A methionine on one helix of the target, the liver-like fatty acid-binding protein of Branchiostoma, sits amid a largely nonpolar site bordered by charged and polar residues. A 63-residue minibinder lays its fourth helix against this site. All structures and outcomes here are computed predictions, and none has been confirmed by experiment.

Target sequence: MPFDLAKGTGTWKGSKRSDNYGEIMAKMGIPADVQAMMKDAEFPIEITVSGNTFTSKATMLGKTSENTFTLGQECEETDPTGNKRKVTYSIEGDTLVSVHPNHDGKGLEVRQTRRWLDDKTLRTEYKCGDLEGWTEMQKI

Starting binder, the first lead: EKYIERLLKAAKAGDKKKFKKLVKKYFGYTPDSFLDEFDFENPTIKKVKEAVLIMAFAKVNRQ

The two are predicted to dock like this:
Amino acid sequence: MPFDLAKGTGTWKGSKRSDNYGEIMAKMGIPADVQAMMKDAEFPIEITVSGNTFTSKATMLGKTSENTFTLGQECEETDPTGNKRKVTYSIEGDTLVSVHPNHDGKGLEVRQTRRWLDDKTLRTEYKCGDLEGWTEMQKI
Amino acid sequence: EKYIERLLKAAKAGDKKKFKKLVKKYFGYTPDSFLDEFDFENPTIKKVKEAVLIMAFAKVNRQ
Repeated sequence: MPFDLAKGTGTWKGSKRSDNYGEIMAKMGIPADVQAMMKDAEFPIEITVSGNTFTSKATMLGKTSENTFTLGQECEETDPTGNKRKVTYSIEGDTLVSVHPNHDGKGLEVRQTRRWLDDKTLRTEYKCGDLEGWTEMQKI
Repeated sequence: EKYIERLLKAAKAGDKKKFKKLVKKYFGYTPDSFLDEFDFENPTIKKVKEAVLIMAFAKVNRQ
């Protein structure tokens, strides 16, 4: 079954993560004390899907970030701090794959492979350099 | 806590250059327009934590 992008429409929050997710965050440049703060904070993500295009919206402490992505096209993602990163989303079988070829501006490639565990649970597998891990998002 | 304390110390000293240097050291870049919105006139630990959380979640959400 091909990945069903339309199931993404809704509001999602983080739920579970692999034991090594702290190493993944550290690889992305997030210090351990900041990681501890993130455990006590949750900012849901609003996803709207239209055909092969989806919009991701997050509001964090009064800051709103909204990005639109089209499958198969290299897009420029703007984060809530105004930093811009290139990303390409594509469907590969039953997965939605994203590749950031230069996530940190220093050559770090981040690859994320997503699949539905059920209609309300999205499993994401991370490959961040040589590190591999996973997270899950839950529809709320 | 050590990173948050260093940031707050720089902000209380009015040392914007050191504040941005610490951000670049830990996040790999300085989001200048975002950091220019930070209240260096009345810095608090809460304001520093909020700015740091936004920068951290910007790195991991949708990654």

Candidate 1 is F57→L, in binder helix 4, where the phenylalanine rests against target M38, A41, F43 and M60. If only substitutions that improve binding are kept, does it qualify?

Result: It doesn't; predicted binding goes down. Leucine loses target A41, although binder K59 gains a hydrogen bond to the backbone of target M28. The smaller side chain may fill the pocket less well in this design.

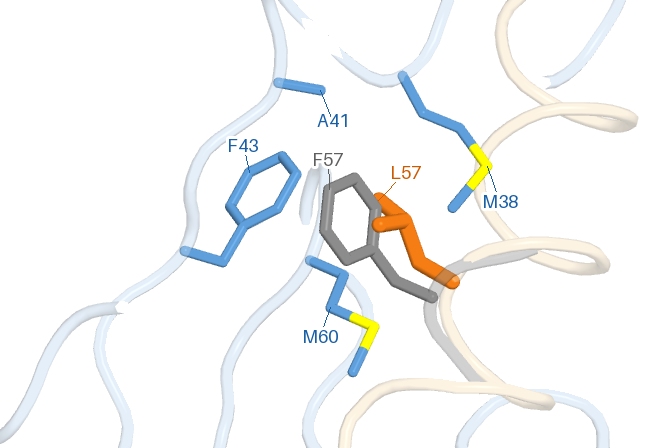
F57→L beside target M38, A41, F43 and M60, with the old side chain gray, the new one orange and target residues blue. The close-ups each come from a single predicted structure, whose polar contacts are dashed; the discussion ignores those that don't recur across predictions.

Candidate 2 makes V52→F in helix 4, replacing a valine that contacts target V34. Which binds more tightly, this candidate or the current lead?

Result: Neither; the predictions look equivalent, and the lead stays. Phenylalanine meets target M37 instead, while binder Y26 and F27 pick up target V34, suggesting an even trade.

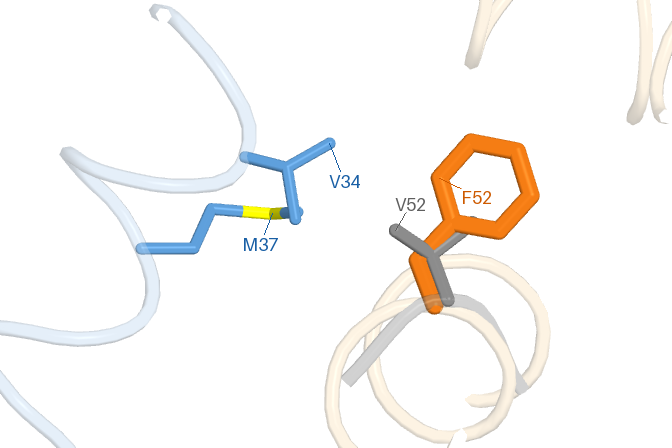
V52→F with target V34 and M37.

Consider candidate 3: F27→I, at a loop residue grazing target G29, and A56→I, at a helix 4 residue against target M38. Does the pair raise, lower or preserve binding?

Result: It lowers predicted binding sharply and is dropped. The binder cannot be placed reliably, so its new contacts are unknown. A branched side chain may crowd the alanine's space, but neither substitution is tested alone.

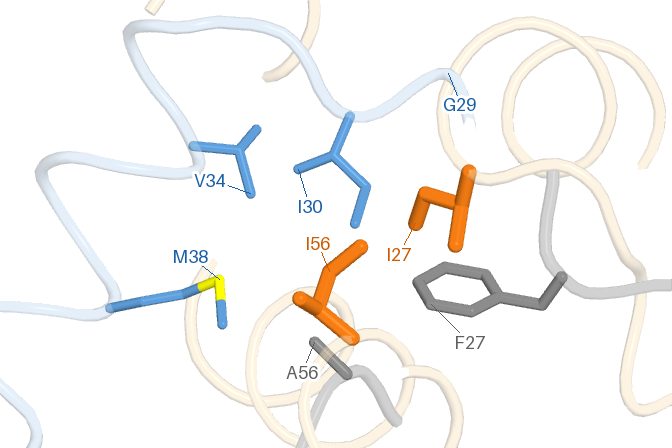
F27→I and A56→I with target G29, I30, V34 and M38.

Candidate 4 combines F57→V and V60→M in helix 4. Binder F57 occupies its nonpolar pocket, while V60 brushes target residues including Y21, M28 and I30. How should it rank against the current lead?

Result: Level in predicted binding, so it is not kept. Valine retains target F43 and M60, and the new methionine settles against target Y21, M25, M28, I30 and M38. Its reach may offset the lost ring.

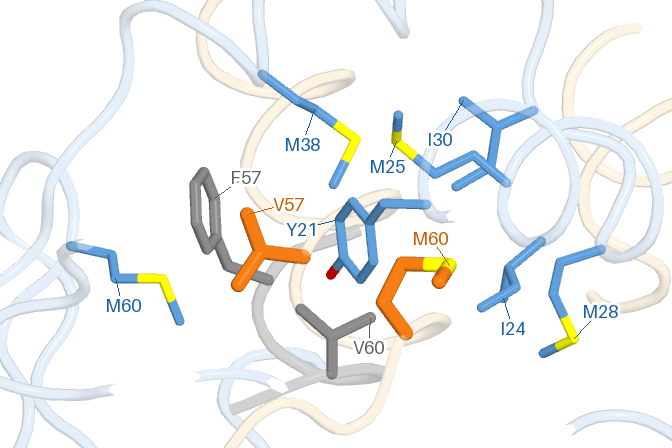
F57→V and V60→M among target Y21, M25, M28, I30, M38 and M60.

Candidate 5 carries I4→H, in helix 1 against target M37, and N61→G, in a loop skimming target M60. Does the association become less stable?

Result: No, modelled stability is about the same, and the lead stands. Histidine only grazes target M37, and glycine has no lasting contact, so the original contacts seem to contribute little here.

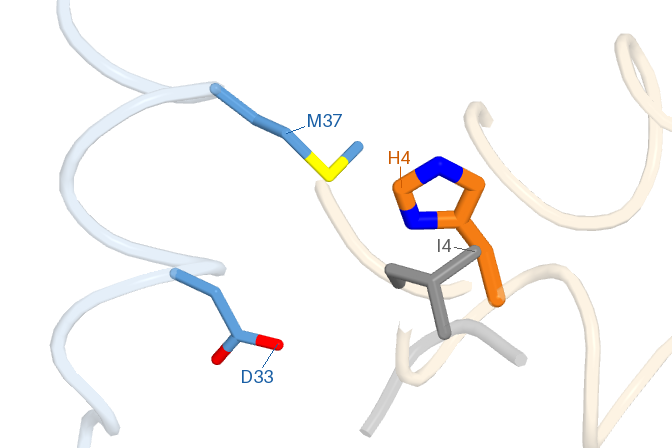
I4→H near target D33 and M37.

Candidate 6 pairs Y26→R, in helix 2 against target P31, with F34→V, in helix 3 against target K63 and T81. Does stronger binding follow?

Result: No; predicted binding matches the current lead, which stays. Arginine keeps target P31 and forms a salt bridge with target D33, while valine scarcely reaches target T81. A gain and a loss may cancel.

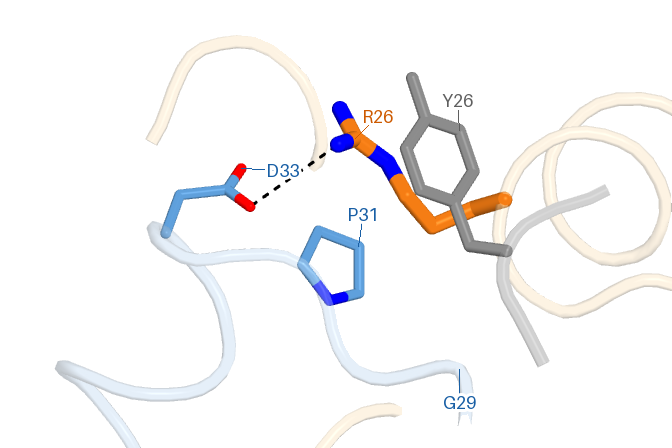
Y26→R with target G29, P31 and D33.

Candidate 7 is G28→P, at a loop glycine lightly touching target K106. Does it earn a place by improving binding?

Result: It does; predicted binding rises greatly, making this the current lead. Proline has no stable target contact, but binder Y3 and F27 now meet target P31 and I30 respectively, and the backbone of binder I4 hydrogen-bonds to target D33. Proline restricts backbone motion and may hold the loop in a favorable shape.

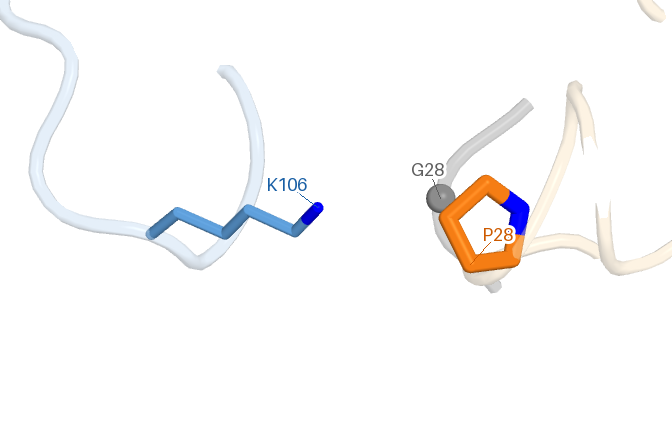
G28→P near target K106.

Candidate 8 repeats F57→L on the new lead, where the ring still touches target M38, A41, F43 and M60. Which version binds more tightly?

Result: Neither; they are predicted to be equivalent, and phenylalanine stays. Leucine keeps only target F43. The contacts do not explain why it is tolerated now, but a substitution's cost can depend on the surrounding design.

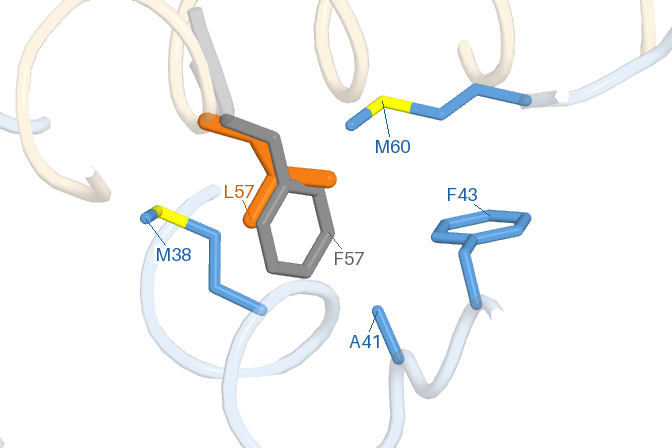
F57→L with target M38, A41, F43 and M60.

Consider candidate 9, F27→W, which enlarges a loop residue lying against target I30. Is binding raised, lowered or preserved?

Result: Predicted binding is greatly lowered, so phenylalanine remains. Tryptophan reaches target I30 and P31, while binder V60 loses target I30. The bulkier ring may disturb neighboring packing.

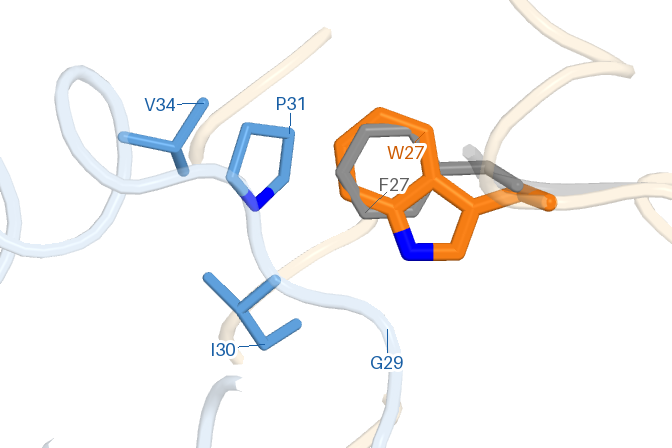
F27→W beside target G29, I30, P31 and V34.

Candidate 10 introduces L53→K and R62→E. The helix 4 leucine nestles among target M37, M38, A41 and L61; the loop arginine grazes target M28, V110 and Q112. Where does it rank?

Result: Far below the current lead in predicted binding. Lysine keeps only target M37, and glutamate hydrogen-bonds to target H100 but lies near target E77. Charge in a nonpolar patch, repulsion between acids, or both could be responsible.

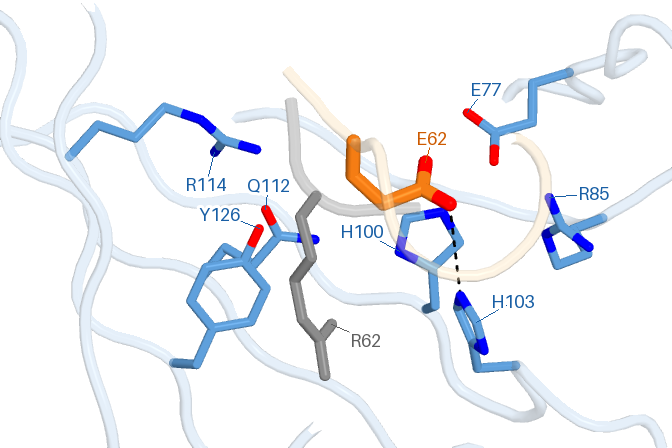
R62→E among target E77, R85, H100 and Q112.

Candidate 11 makes E1→P at the binder's first residue, which has no persistent target contact in the current lead. Does this destabilize the association?

Result: No, computed stability is about the same, and glutamate stays. Proline also finds no steady partner, consistent with a position contributing little.

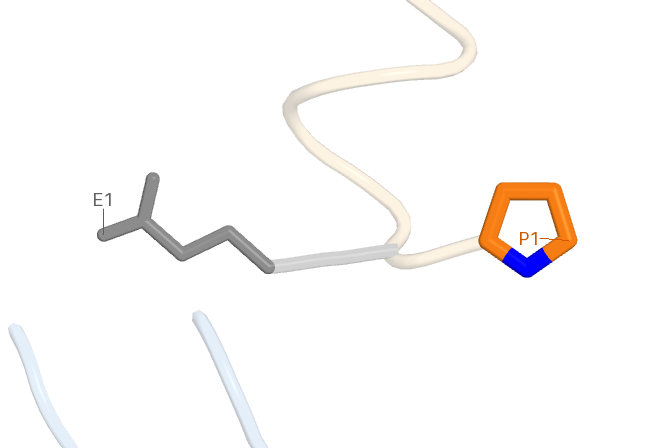
E1→P, with the old binder overlaid on the new pose and no target residue close enough to draw.

Candidate 12 alters helix 4 with M55→Y and V60→L. The methionine contacts target T81, and the valine meets target M28, I30 and M38. Is binding strengthened?

Result: No, predicted binding weakens, and both are discarded. Leucine adds target Y21, but tyrosine loses hold of the target and binder F27 leaves target I30. These losses may outweigh the gain, though the substitutions' effects cannot be separated.

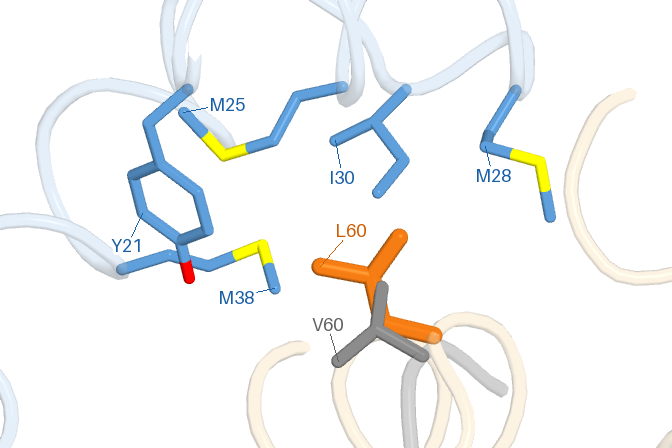
V60→L among target Y21, M25, M28, I30 and M38.

Candidate 13 joins K2→T and Y3→F at the entry to helix 1. Lysine brushes target D33; tyrosine lies against target P31 and V34, its backbone hydrogen-bonded to that aspartate. Does the pair qualify as an improvement?

Result: It qualifies; predicted binding goes up, and it becomes the current lead. Threonine contacts and hydrogen-bonds to target D33, while phenylalanine preserves the tyrosine's interactions. The new bond plausibly helps, but neither substitution can be credited alone.

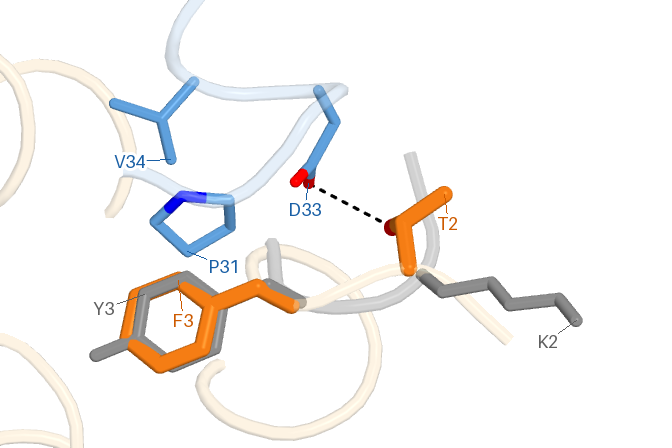
K2→T and Y3→F with target P31, D33 and V34.

Candidate 14, F34→N, replaces the helix 3 ring resting on target K63 and T81. Which binds more tightly, candidate or current lead?

Result: The current lead, by a wide predicted margin. Asparagine hydrogen-bonds to the backbone of target T81 but loses target K63, and binder P31 loses target T81 and N83. Since valine is tolerated alongside Y26→R, nonpolar character may matter more than the ring itself.

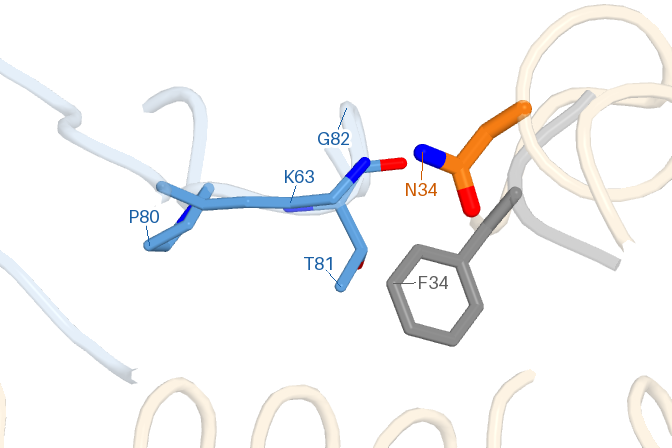
F34→N beside target K63, P80, T81 and G82.

Consider candidate 15, K25→E with Y26→H in helix 2. The lysine has no regular target partner, and the tyrosine leans on target P31. Does binding rise, fall or hold?

Result: Predicted binding rises, and both substitutions join the current lead. Histidine keeps target P31 and hydrogen-bonds to the backbone of target G29, while glutamate just reaches target K106. Binder Y29 gains hydrogen bonds to the target backbone at N102 and G105. Added polar bonds and better charge matching may both contribute.

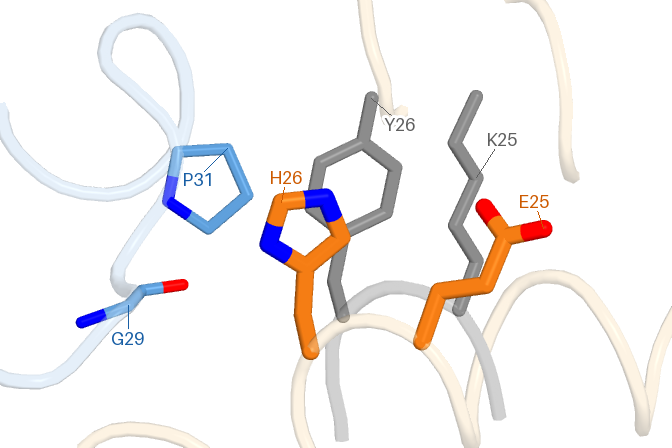
K25→E and Y26→H near target G29 and P31.

Candidate 16 is I54→T, at a helix 4 isoleucine touching target M60, L61, K63 and P80. How does it rank against the current lead?

Result: Below it in predicted binding, so isoleucine stays. Threonine retains only target P80 and is probably too small and polar for this patch.

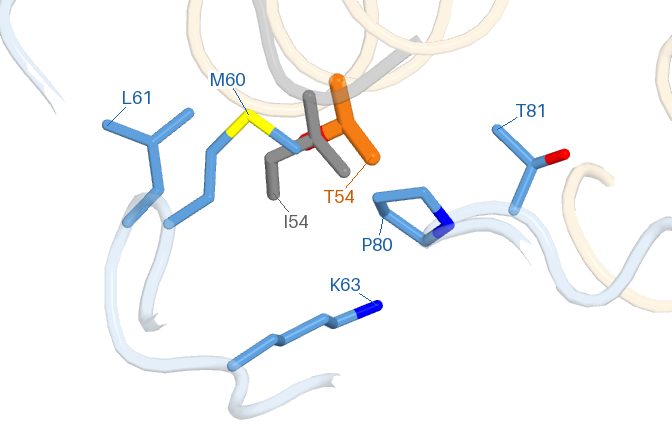
I54→T with target M60, L61, K63, P80 and T81.

Candidate 17 is I4→L in helix 1, where isoleucine contacts target M37 and its backbone hydrogen-bonds to target D33. Is the association less stable?

Result: No, predicted stability is about the same, and the lead is unchanged. Leucine keeps both interactions and adds packing against target D33 and V34. As candidate 5 also suggests, this position appears tolerant.

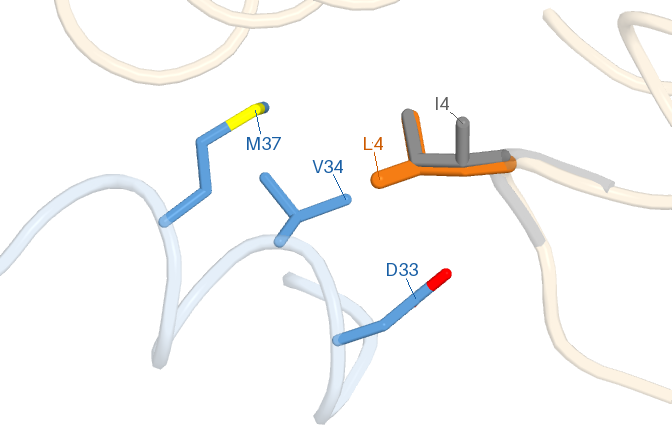
I4→L with target D33, V34 and M37.

The best design overall is candidate 15, carrying K2→T, Y3→F, K25→E, Y26→H and G28→P. It is predicted to bind far better than the start, with a confidently modelled interface.

Final sequence: ETFIERLLKAAKAGDKKKFKKLVKEHFPYTPDSFLDEFDFENPTIKKVKEAVLIMAFAKVNRQ

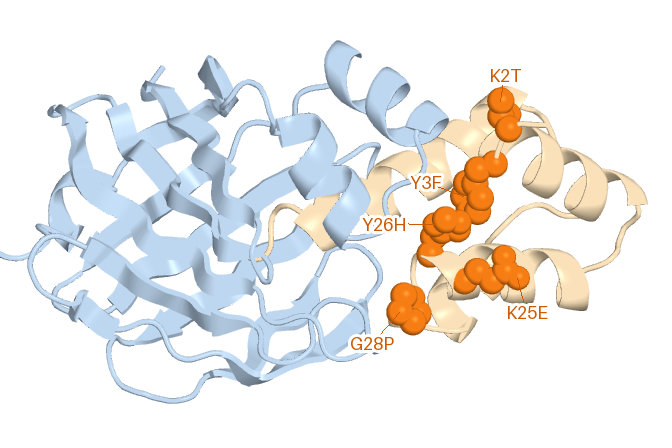
The final complex, with the target pale blue, the binder pale orange and side chains that differ from the start as orange spheres.

The predictions favor a nonpolar face on binder helix 4: L53, A56, F57 and V60 around target M38, and I54 against target M60 and L61. Binder position 57 sometimes accepts a smaller hydrophobic residue, without benefit. Nearby, binder position 34 appears to need a nonpolar side chain facing target K63 and T81.

Around this core, the predictions favor proline at binder position 28, threonine and phenylalanine together at 2 and 3 near target D33, and glutamate and histidine together at 25 and 26 near target K106 and G29. They argue against tryptophan at binder position 27 and small polar residues at 34 and 54. On the less certain evidence of paired substitutions, they also disfavor charge at binder position 53, an acid at 62, and added bulk at 55 or 56.